Redesigning an antibody against a winged helix-turn-helix protein

The target was a winged helix-turn-helix domain-containing protein from Gammaproteobacteria.

Target sequence: AGQGNPISLTRKEFLLLWLLASRAGEIVPRTAIASEVWGINFDSETNTVDVAIRRLRAKVDDPFEKKLIMTVRGMGYRLQAE

Starting antibody Fv, numbered sequentially along each chain: VH: QVQLVESGGGLVKPGGSLRLSCVSSGFIINKYWMSWVRQAPGGGLEWVANIFAYVPVIYYVDSVKGRFTSSRDNTKNSLFLQLNSLRAEDTGIYYCTRDAKSSHNWGQGTLVTVSS VL: DVVLTQSPLSLPVILGQPASISCRSSQSLLRPFRPEELNWFQQRPGQSPRRLIYKVSNRDSGVPERFSGSGSGTDFTLEISRVEAEDVGIYYCMQSLEILQTFGQGTKVEIK

In silico complex, binder last:
């Protein structure tokens, strides 16, 4: 399980997790993620956010039974709080 | 009531090690964003480590990365901070903190002095 | 890194009078999709820091109404409408917008 192994995040993955955690329980739109993590003001990088979320999940969600990062279809992503 | 109590500080020579503890009560530590913050003798405050709620992810400030390791023991409702390869500039009061929506709790701090 | 610069660094005050502390950020703290994350802390002599204000202008629980925060972008202010004896101490601004959270250098408030 992930508790027995250190989790090593890239700078972008850590920023992404931090953004979601700082707004825990709120839906963070894909445009907000793109803006805050990559500084992109346009939705020209639609796959970039989704790829980053998938990579982050592989490290902090998939090794555990309780999932924390939720996809809200058509709206964005949410870190489940409590 | 929420309480945070740090211990384990002391006087140590450069290159030495200390293990700090933060014993918490009145809340479940795994559910909250927690941090270690230090205060230099001149009063300056610096976030040292940010411990995420629920996941074993910890962000360290660059100046301590590789030297300091924090951990959470849910069975003891405690945080730990292992300080290795200590330097004079690590001297200060070390606090643990809990961040909740309507409050931001700090312990009383534990003094770490690194001196020849 | 976001550098916060407080002014003044030493603030002698008169009981019952207003006081004001400025905090200037090296970068704008405005973001399109989140509140500005500028916070104010008080440290009374011999005590741990205590948060007074979060997200520019929201008072934390138990903080007296005489404390107020304002500002936007790069310029922020903490005001004490009528200084009381227990307000002596060091005040810090802090940003929690960036992954590396940073404090201002502190403003020492003391009675004239």
């Amino acid at each position: 399980a992930g508790q027995g192994n250190p989790i090593s995040l890239t700078r972008k993955e850590f920023l992404l997790l931090w953004l979601l955690a700082s707004r825990a329980g709120e839906i963070v739109p894909r445009t907000a993620i793109a803006s805050e993590v990559w500084g992109i003001n346009f939705d020209s990088e639609t796959n970039t956010v989704d790829v980053a979320i998938r990579r982050l999940r592989a490290k902090v969600d998939d090794p555990f039974e309780k999932k924390l990062i939720m996809t809200v279809r058509g709206m964005g992503y949410r870190l489940q709080a409590e | 009531q929420v309480q945070l109590v740090e211990s384990g500080g002391g006087l140590v020579k450069p290159g030495g090690s200390l293990r700090l503890s933060c014993v918490s009560s009145g809340f479940i530590i795994n559910k909250y964003w927690m941090s270690w913050v230090r205060q230099a003798p001149g009063g300056g405050l610096e976030w040292v480590a940010n411990i995420f709620a629920y996941v074993p992810v910890i962000y360290y400030v660059d100046s301590v990365k590789g030297r300091f390791t924090s951990s959470r023991d849910n069975t003891k409702n405690s945080l730990f901070l292992q300080l290795n390869s200590l330097r004079a500039e690590d001297t200060g009061i070390y606090y643990c903190t809990r961040d909740a929506k309507s409050s931001h709790n700090w312990g009383q701090g534990t003094l770490v002095t690194v001196s020849s | 890194d976001v550098v916060l610069t407080q002014s003044p660094l030493s603030l002698p005050v008169i009981l019952g009078q207003p006081a004001s502390i400025s905090c200037r950020s090296s970068q704008s703290l405005l973001r399109p999709f989140r509140p500005e994350e500028l916070n104010w802390f008080q440290q009374r002599p011999g005590q741990s820091p205590r948060r007074l204000i979060y997200k520019v202008s929201n008072r934390d629980s138990g903080v007296p109404e005489r404390f107020s925060g304002s500002g936007s972008g790069t310029d922020f202010t903490l005001e004490i409408s009528r200084v009381e004896a227990e307000d002596v101490g060091i005040y810090y601004c802090m940003q929690s917008l960036e992954i590396l959270q940073t404090f201002g250098q502190g403003t020492k408030v003391e009675i004239k």

All structures and effects on binding described here were computed predictions, and none was measured.

Round 1 made the heavy-chain replacements F52G/P56I/V57Q in CDR-H2. The starting antibody, which served as the template, had no reliable placement on the target, so the old residues had no known partners. The variant was less likely to bind, by the model. It too lacked a dependable placement, leaving no contacts to explain the difference.

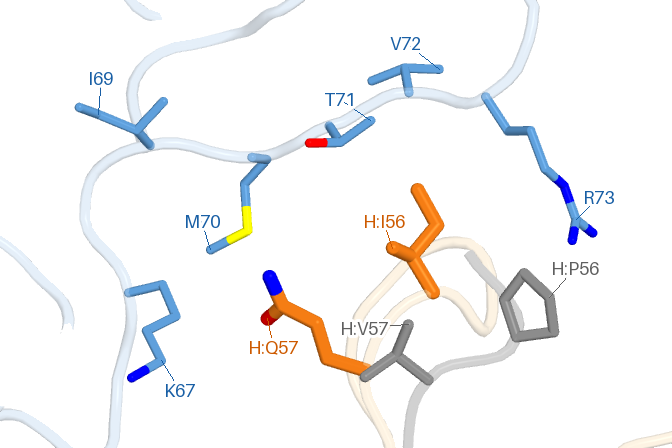
Heavy V57Q/P56I near target Ile69, Met70 and Val72, with the old binder laid onto the new pose; in close-ups, old side chains are gray, new ones orange and target residues blue. The close-ups each come from a single predicted structure, whose polar contacts are dashed; the text counts only contacts that most of the models share.

Round 2 changed the same positions in the starting antibody with heavy F52G/P56V/V57M. Again the replacements were predicted to weaken binding, and no trustworthy complex emerged. Both variants had exchanged an aromatic ring for glycine and removed a proline, which may have loosened the loop.

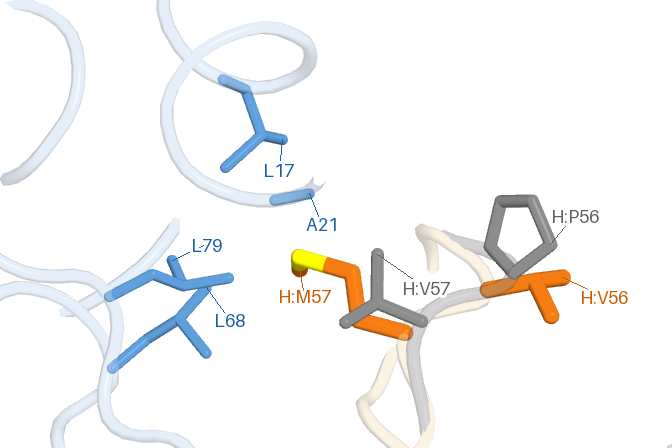
Heavy V57M/P56V near target Leu17, Ala21 and Leu68, with the old binder laid onto the new pose.

Round 3 combined heavy V55L/Y59W with light R34Y, still without known contacts for the old residues. The model judged this design far more likely to bind, and it became the template. Heavy Leu55 lay against target Val60 and Leu68, and heavy Trp59 against Arg11 and Phe14. Light Tyr34 met target Leu19, Arg23, Ala32 and Glu36. The larger heavy-chain side chains plausibly covered exposed hydrophobic surface, although no single replacement could be credited.

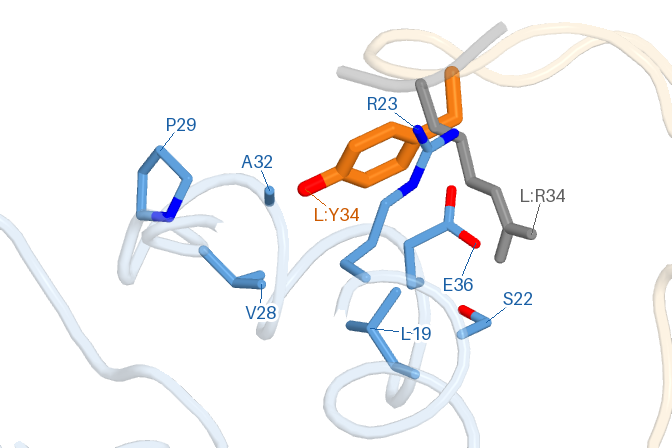
Light R34Y with target Leu19, Arg23, Ala32 and Glu36.

Round 4 introduced heavy N50W/V57Y and light I99V. Heavy Asn50 had grazed target Trp18, heavy Val57 had nestled among Ile7, Leu9, Phe14 and Leu17, and light Ile99 had touched Phe14, Leu15 and Trp18. Predicted binding weakened, and the template was kept. Light Val99 retained those partners, but heavy Trp50 found no lasting contact. Heavy Tyr57 reached target Val60 and hydrogen-bonded to the Lys59 backbone, keeping only Ile7 of its former neighbors. The adjacent heavy Pro56 lost its backbone hydrogen bond to Ile7, suggesting that tyrosine was too large for the site valine had filled.

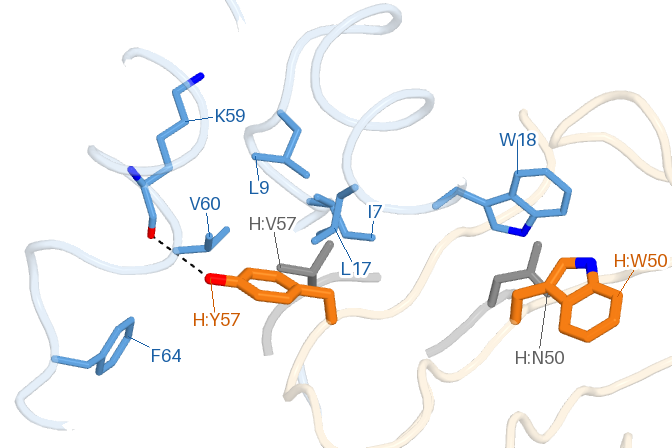
Heavy V57Y/N50W with target Ile7, Leu9, Trp18, Lys59 and Val60.

Round 5 tested heavy P56V with light Y34Q/Q101Y. Heavy Pro56 had followed target Asn5, Pro6 and Ile7, joining Ile7 through a backbone hydrogen bond. Light Tyr34 had occupied the patch around target Arg23, and light Gln101 had rested on Trp18. The variant was far less likely to bind, by the model, and was discarded. It could no longer be placed reliably. Proline may have held CDR-H2 in shape for backbone pairing, but either light-chain replacement could also have been responsible.

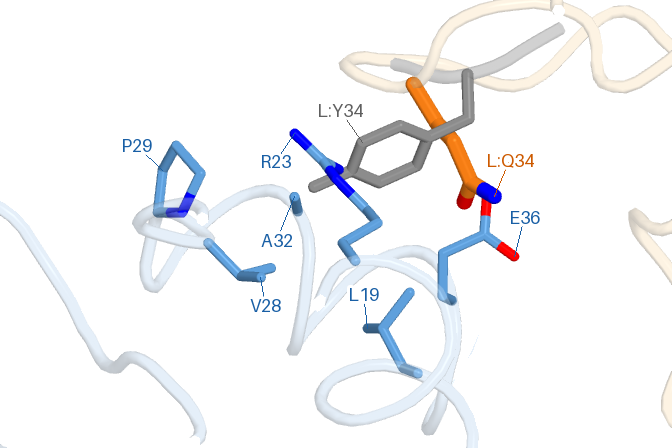
Light Y34Q with target Leu19, Arg23, Ala32 and Glu36.

Round 6 made a single replacement, heavy W33L, at a CDR-H1 residue that leaned on target Trp18. It was predicted to strengthen binding and was carried forward. Leucine still touched Trp18, while the backbones of light Ser96 and Leu97 gained hydrogen bonds to that residue. Heavy Tyr54 also reached target Leu68, though a few contacts, including heavy Trp59 with Arg11, lapsed. The smaller side chain probably let the target's tryptophan settle against CDR-L3.

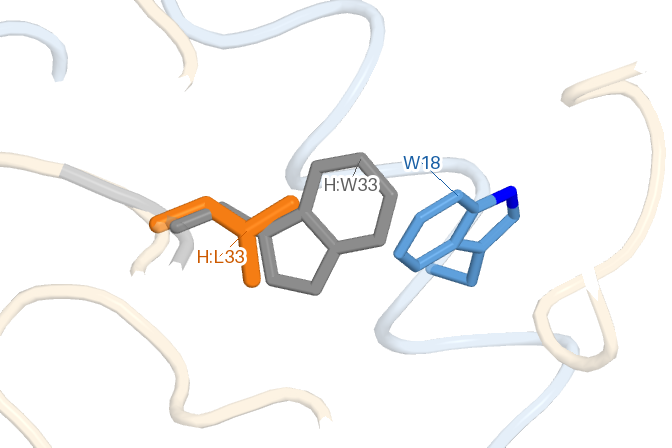
Heavy W33L beside target Trp18.

Round 7 examined heavy I28T, at a CDR-H1 position with no persistent target contact. Predicted binding was essentially unchanged, and the template kept isoleucine. Threonine also stayed clear of the target, which probably explained why the change in polarity mattered so little.

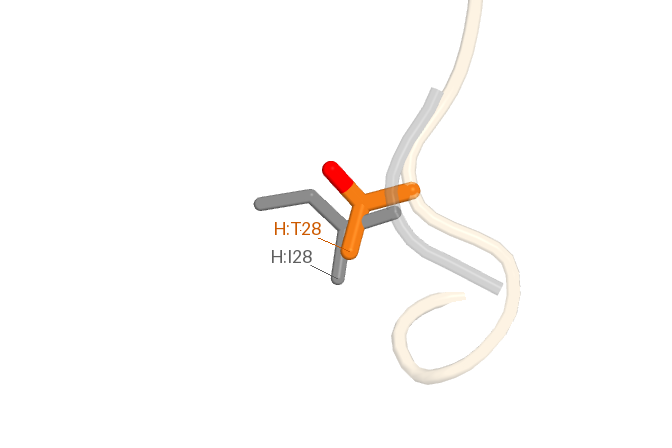
Heavy I28T, with no target residue near enough to be drawn.

Round 8 joined heavy D99S to light F33D/Y34R. Heavy Asp99 had made no regular contact. In CDR-L1, Phe33 had touched target Thr31, Ala32 and Ser35, and Tyr34 had touched Leu19, Arg23 and Ala32. By the model, the result was more likely to bind, and it became the template. Heavy Ser99 remained off the target. Light Asp33 formed a salt bridge with target Arg23, while the restored light Arg34 took over from light Arg31 in bridging to Glu36. Arg34 lay close to the like-charged Arg23, but a similar approach by light Lys55 disappeared. Complementary charges seemed to suit this patch, although the replacements were not separated. Evidently the tyrosine from round 3 was dispensable in this setting.

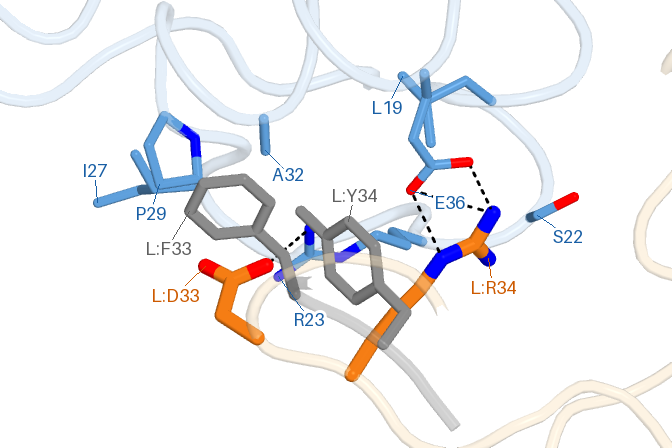
Light Y34R/F33D with target Leu19, Arg23, Ala32 and Glu36.

Round 9 brought together heavy A53P/L55T and light Q101G. Heavy Ala53 had no consistent partner, heavy Leu55 had fitted against target Leu17, Val60 and Leu68, and light Gln101 had bordered Trp18. These replacements were predicted to weaken binding greatly and were dropped. No dependable complex remained to inspect. Threonine would be short and polar for that hydrophobic patch, proline could distort the loop, and glycine offered Trp18 no side chain.

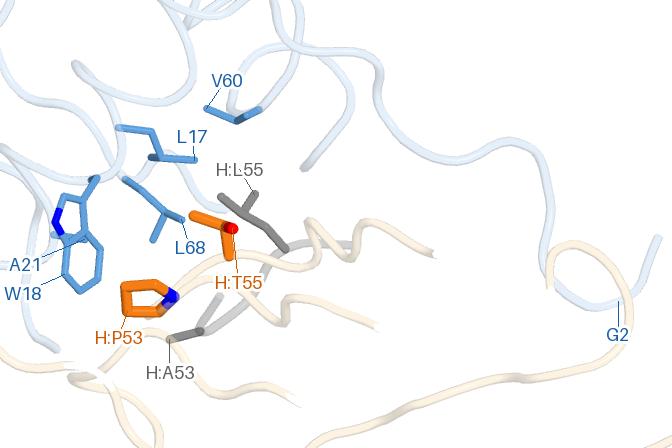
Heavy L55T/A53P with target Leu17, Trp18, Val60 and Leu68.

Round 10 paired heavy L55I with light R31L/E37K. Heavy Leu55 sat in the same hydrophobic patch, light Arg31 touched target Glu36, and light Glu37 brushed Ser22. Binding became far less likely in the model, so the template stood. The variant's placement was again uncertain. Isoleucine, threonine and the original valine all branch close to the backbone, hinting that heavy position 55 needed leucine's shape. However, each had other differences alongside it, here including altered charges in CDR-L1.

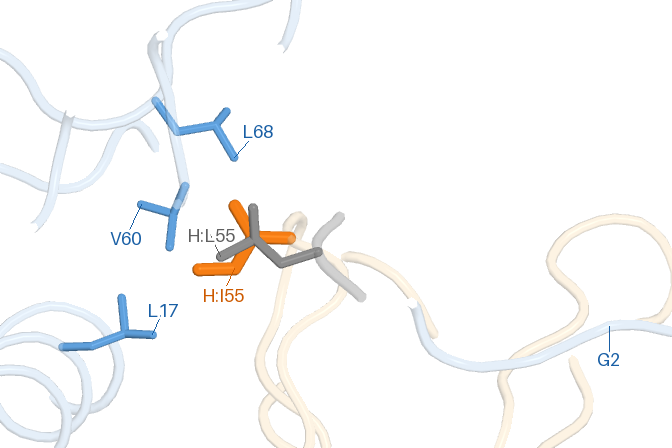
Heavy L55I with target Gly2, Leu17, Val60 and Leu68.

Round 11 tried heavy K31L/Y54F with light S96N. Heavy Lys31 had touched target Glu82. Heavy Tyr54 had lain against Leu68 and Glu82, hydrogen-bonding to the Glu82 backbone and, through its own backbone, to that of Gly2. The light Ser96 backbone had bonded to Trp18. A large weakening of binding was predicted, and the variant was set aside. Without a credible complex the cause was unclear, though phenylalanine lacked the hydroxyl that presumably bonded to Glu82.

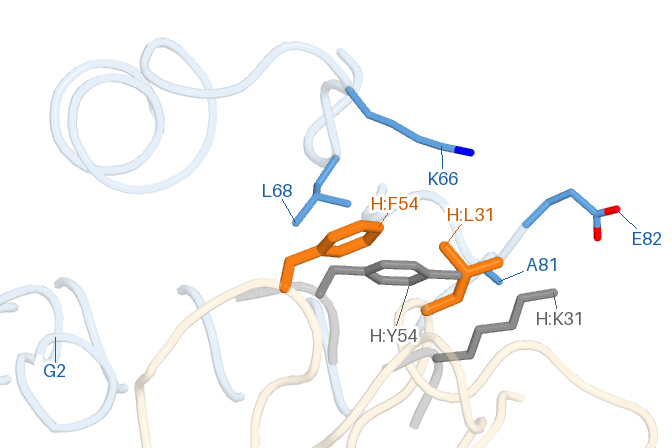
Heavy Y54F/K31L with target Gly2, Leu68 and Glu82.

Round 12 made only heavy F52W. The phenylalanine had been surrounded by target Phe14, Leu17, Trp18 and Ala21. This replacement was predicted to weaken binding sharply, and Phe52 stayed. Tryptophan still met Phe14, Leu17 and Trp18, but it lost Ala21 and the antibody shifted on the target. The site apparently had room for a phenyl ring but not for the larger indole.

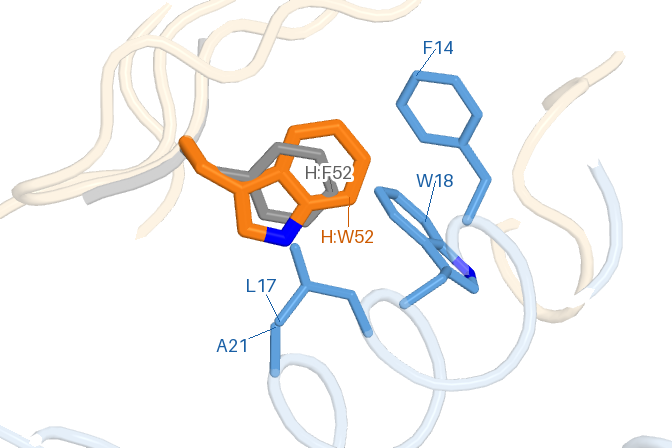
Heavy F52W with target Phe14, Leu17, Trp18 and Ala21.

Round 13 introduced heavy Y32L/L33I and light S96V. Heavy Tyr32 had hydrogen-bonded to target Glu82, heavy Leu33 had touched Trp18, and light Ser96 had bonded to Trp18 through its backbone. The model rated the variant far less likely to bind, and it was not kept. Heavy Ile33 touched target Trp18 and Ala21, but heavy Leu32 and light Val96 made no lasting contact, and light Leu97 also lost its bond to Trp18. New contacts elsewhere apparently could not offset the missing hydrogen bonds.

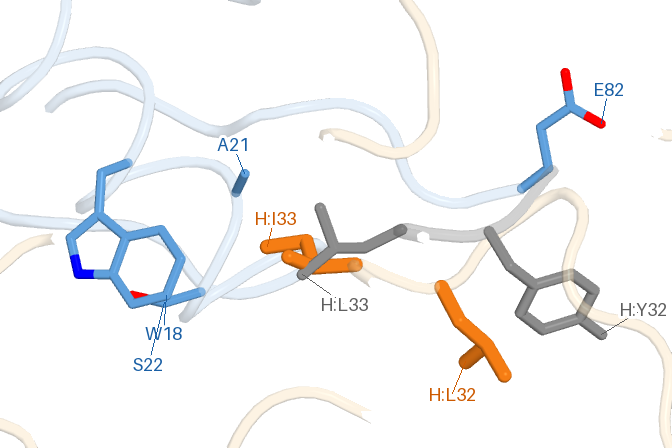
Heavy L33I/Y32L with target Trp18, Ala21 and Glu82.

Round 14 combined heavy K31Y/Y54S with light I99V. Heavy Lys31 had adjoined target Glu82, heavy Tyr54 had linked Gly2, Leu68 and Glu82, and light Ile99 had covered Phe14 and Trp18. Predicted binding was much weaker, leaving the template in place. Heavy Tyr31 still met Glu82, but heavy Ser54 only skimmed Leu68, with its hydrogen bonds gone, and light Val99 lost Phe14. Together with round 11, this suggested that heavy position 54 needed both ring and hydroxyl, though neither round isolated it.

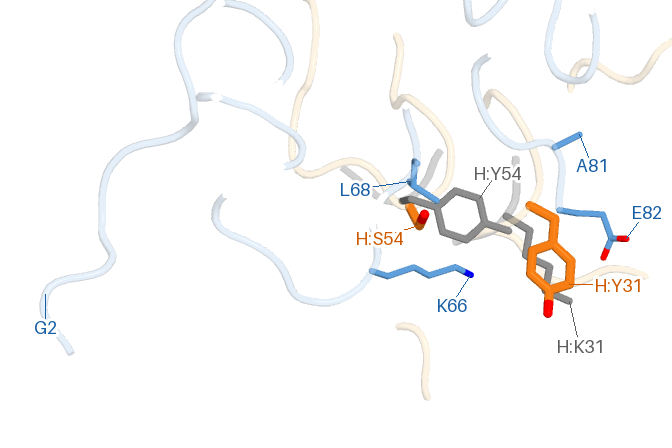
Heavy Y54S/K31Y with target Gly2, Leu68 and Glu82.

Round 15 made light P32K/D33E/I99P. Pro32 had rested against target Ala32 and Ser35, Asp33 had bridged to Arg23, and Ile99 had contacted Phe14 and Trp18. The design was less likely to bind, by the model, and was not adopted. Light Pro99 kept its partners and added target Leu15, and light Arg31 regained its salt bridge to Glu36. However, light Lys32 made only glancing contacts, and light Glu33 no longer bridged to Arg23. Retaining the negative charge was apparently insufficient once its reach and the neighboring proline had changed.

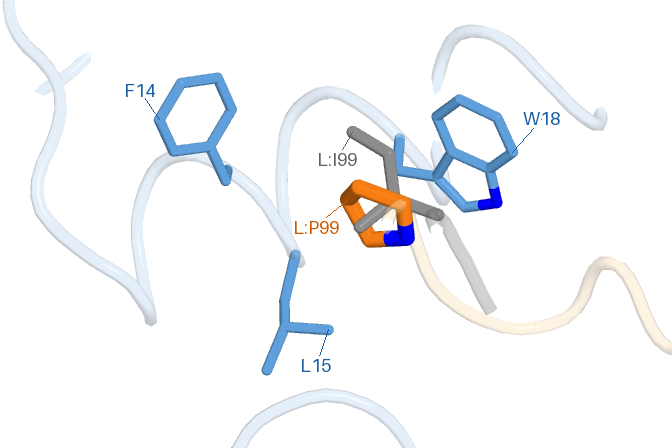
Light I99P with target Phe14, Leu15 and Trp18.

The best design was the template from round 8, carrying heavy W33L/V55L/Y59W/D99S and light F33D. By the model, it was far more likely to bind than the starting antibody, and its interface was predicted with confidence.

Final design: VH: QVQLVESGGGLVKPGGSLRLSCVSSGFIINKYLMSWVRQAPGGGLEWVANIFAYLPVIWYVDSVKGRFTSSRDNTKNSLFLQLNSLRAEDTGIYYCTRSAKSSHNWGQGTLVTVSS VL: DVVLTQSPLSLPVILGQPASISCRSSQSLLRPDRPEELNWFQQRPGQSPRRLIYKVSNRDSGVPERFSGSGSGTDFTLEISRVEAEDVGIYYCMQSLEILQTFGQGTKVEIK

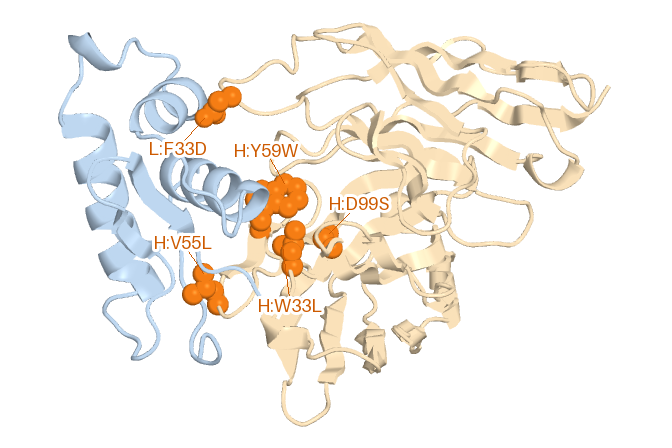
The whole final complex, with the target pale blue, the binder pale orange and side chains differing from the start as orange spheres.

The predictions favored a close hydrophobic fit to the target helix bearing Phe14, Leu17, Trp18 and Ala21. The clearest preferences, each tested alone, were phenylalanine over tryptophan at heavy 52 and leucine over tryptophan at heavy 33. Target Trp18 also engaged light Ile99, Gln101 and the CDR-L3 backbone. Evidence from combined replacements favored leucine at heavy 55 against target Val60 and Leu68, proline at heavy 56 along Ile7, a compact valine at heavy 57, and tryptophan at heavy 59 over Phe14.

Around this core, the predictions favored well-placed polar partners: tyrosines at heavy 32 and 54 for target Glu82, aspartate at light 33 for Arg23, and arginine at light 34 for Glu36. They disfavored extra bulk in the core, shorter or differently branched substitutes for heavy Leu55, and combinations that removed heavy Pro56 or sacrificed the hydrogen bonds to target Trp18 and Glu82.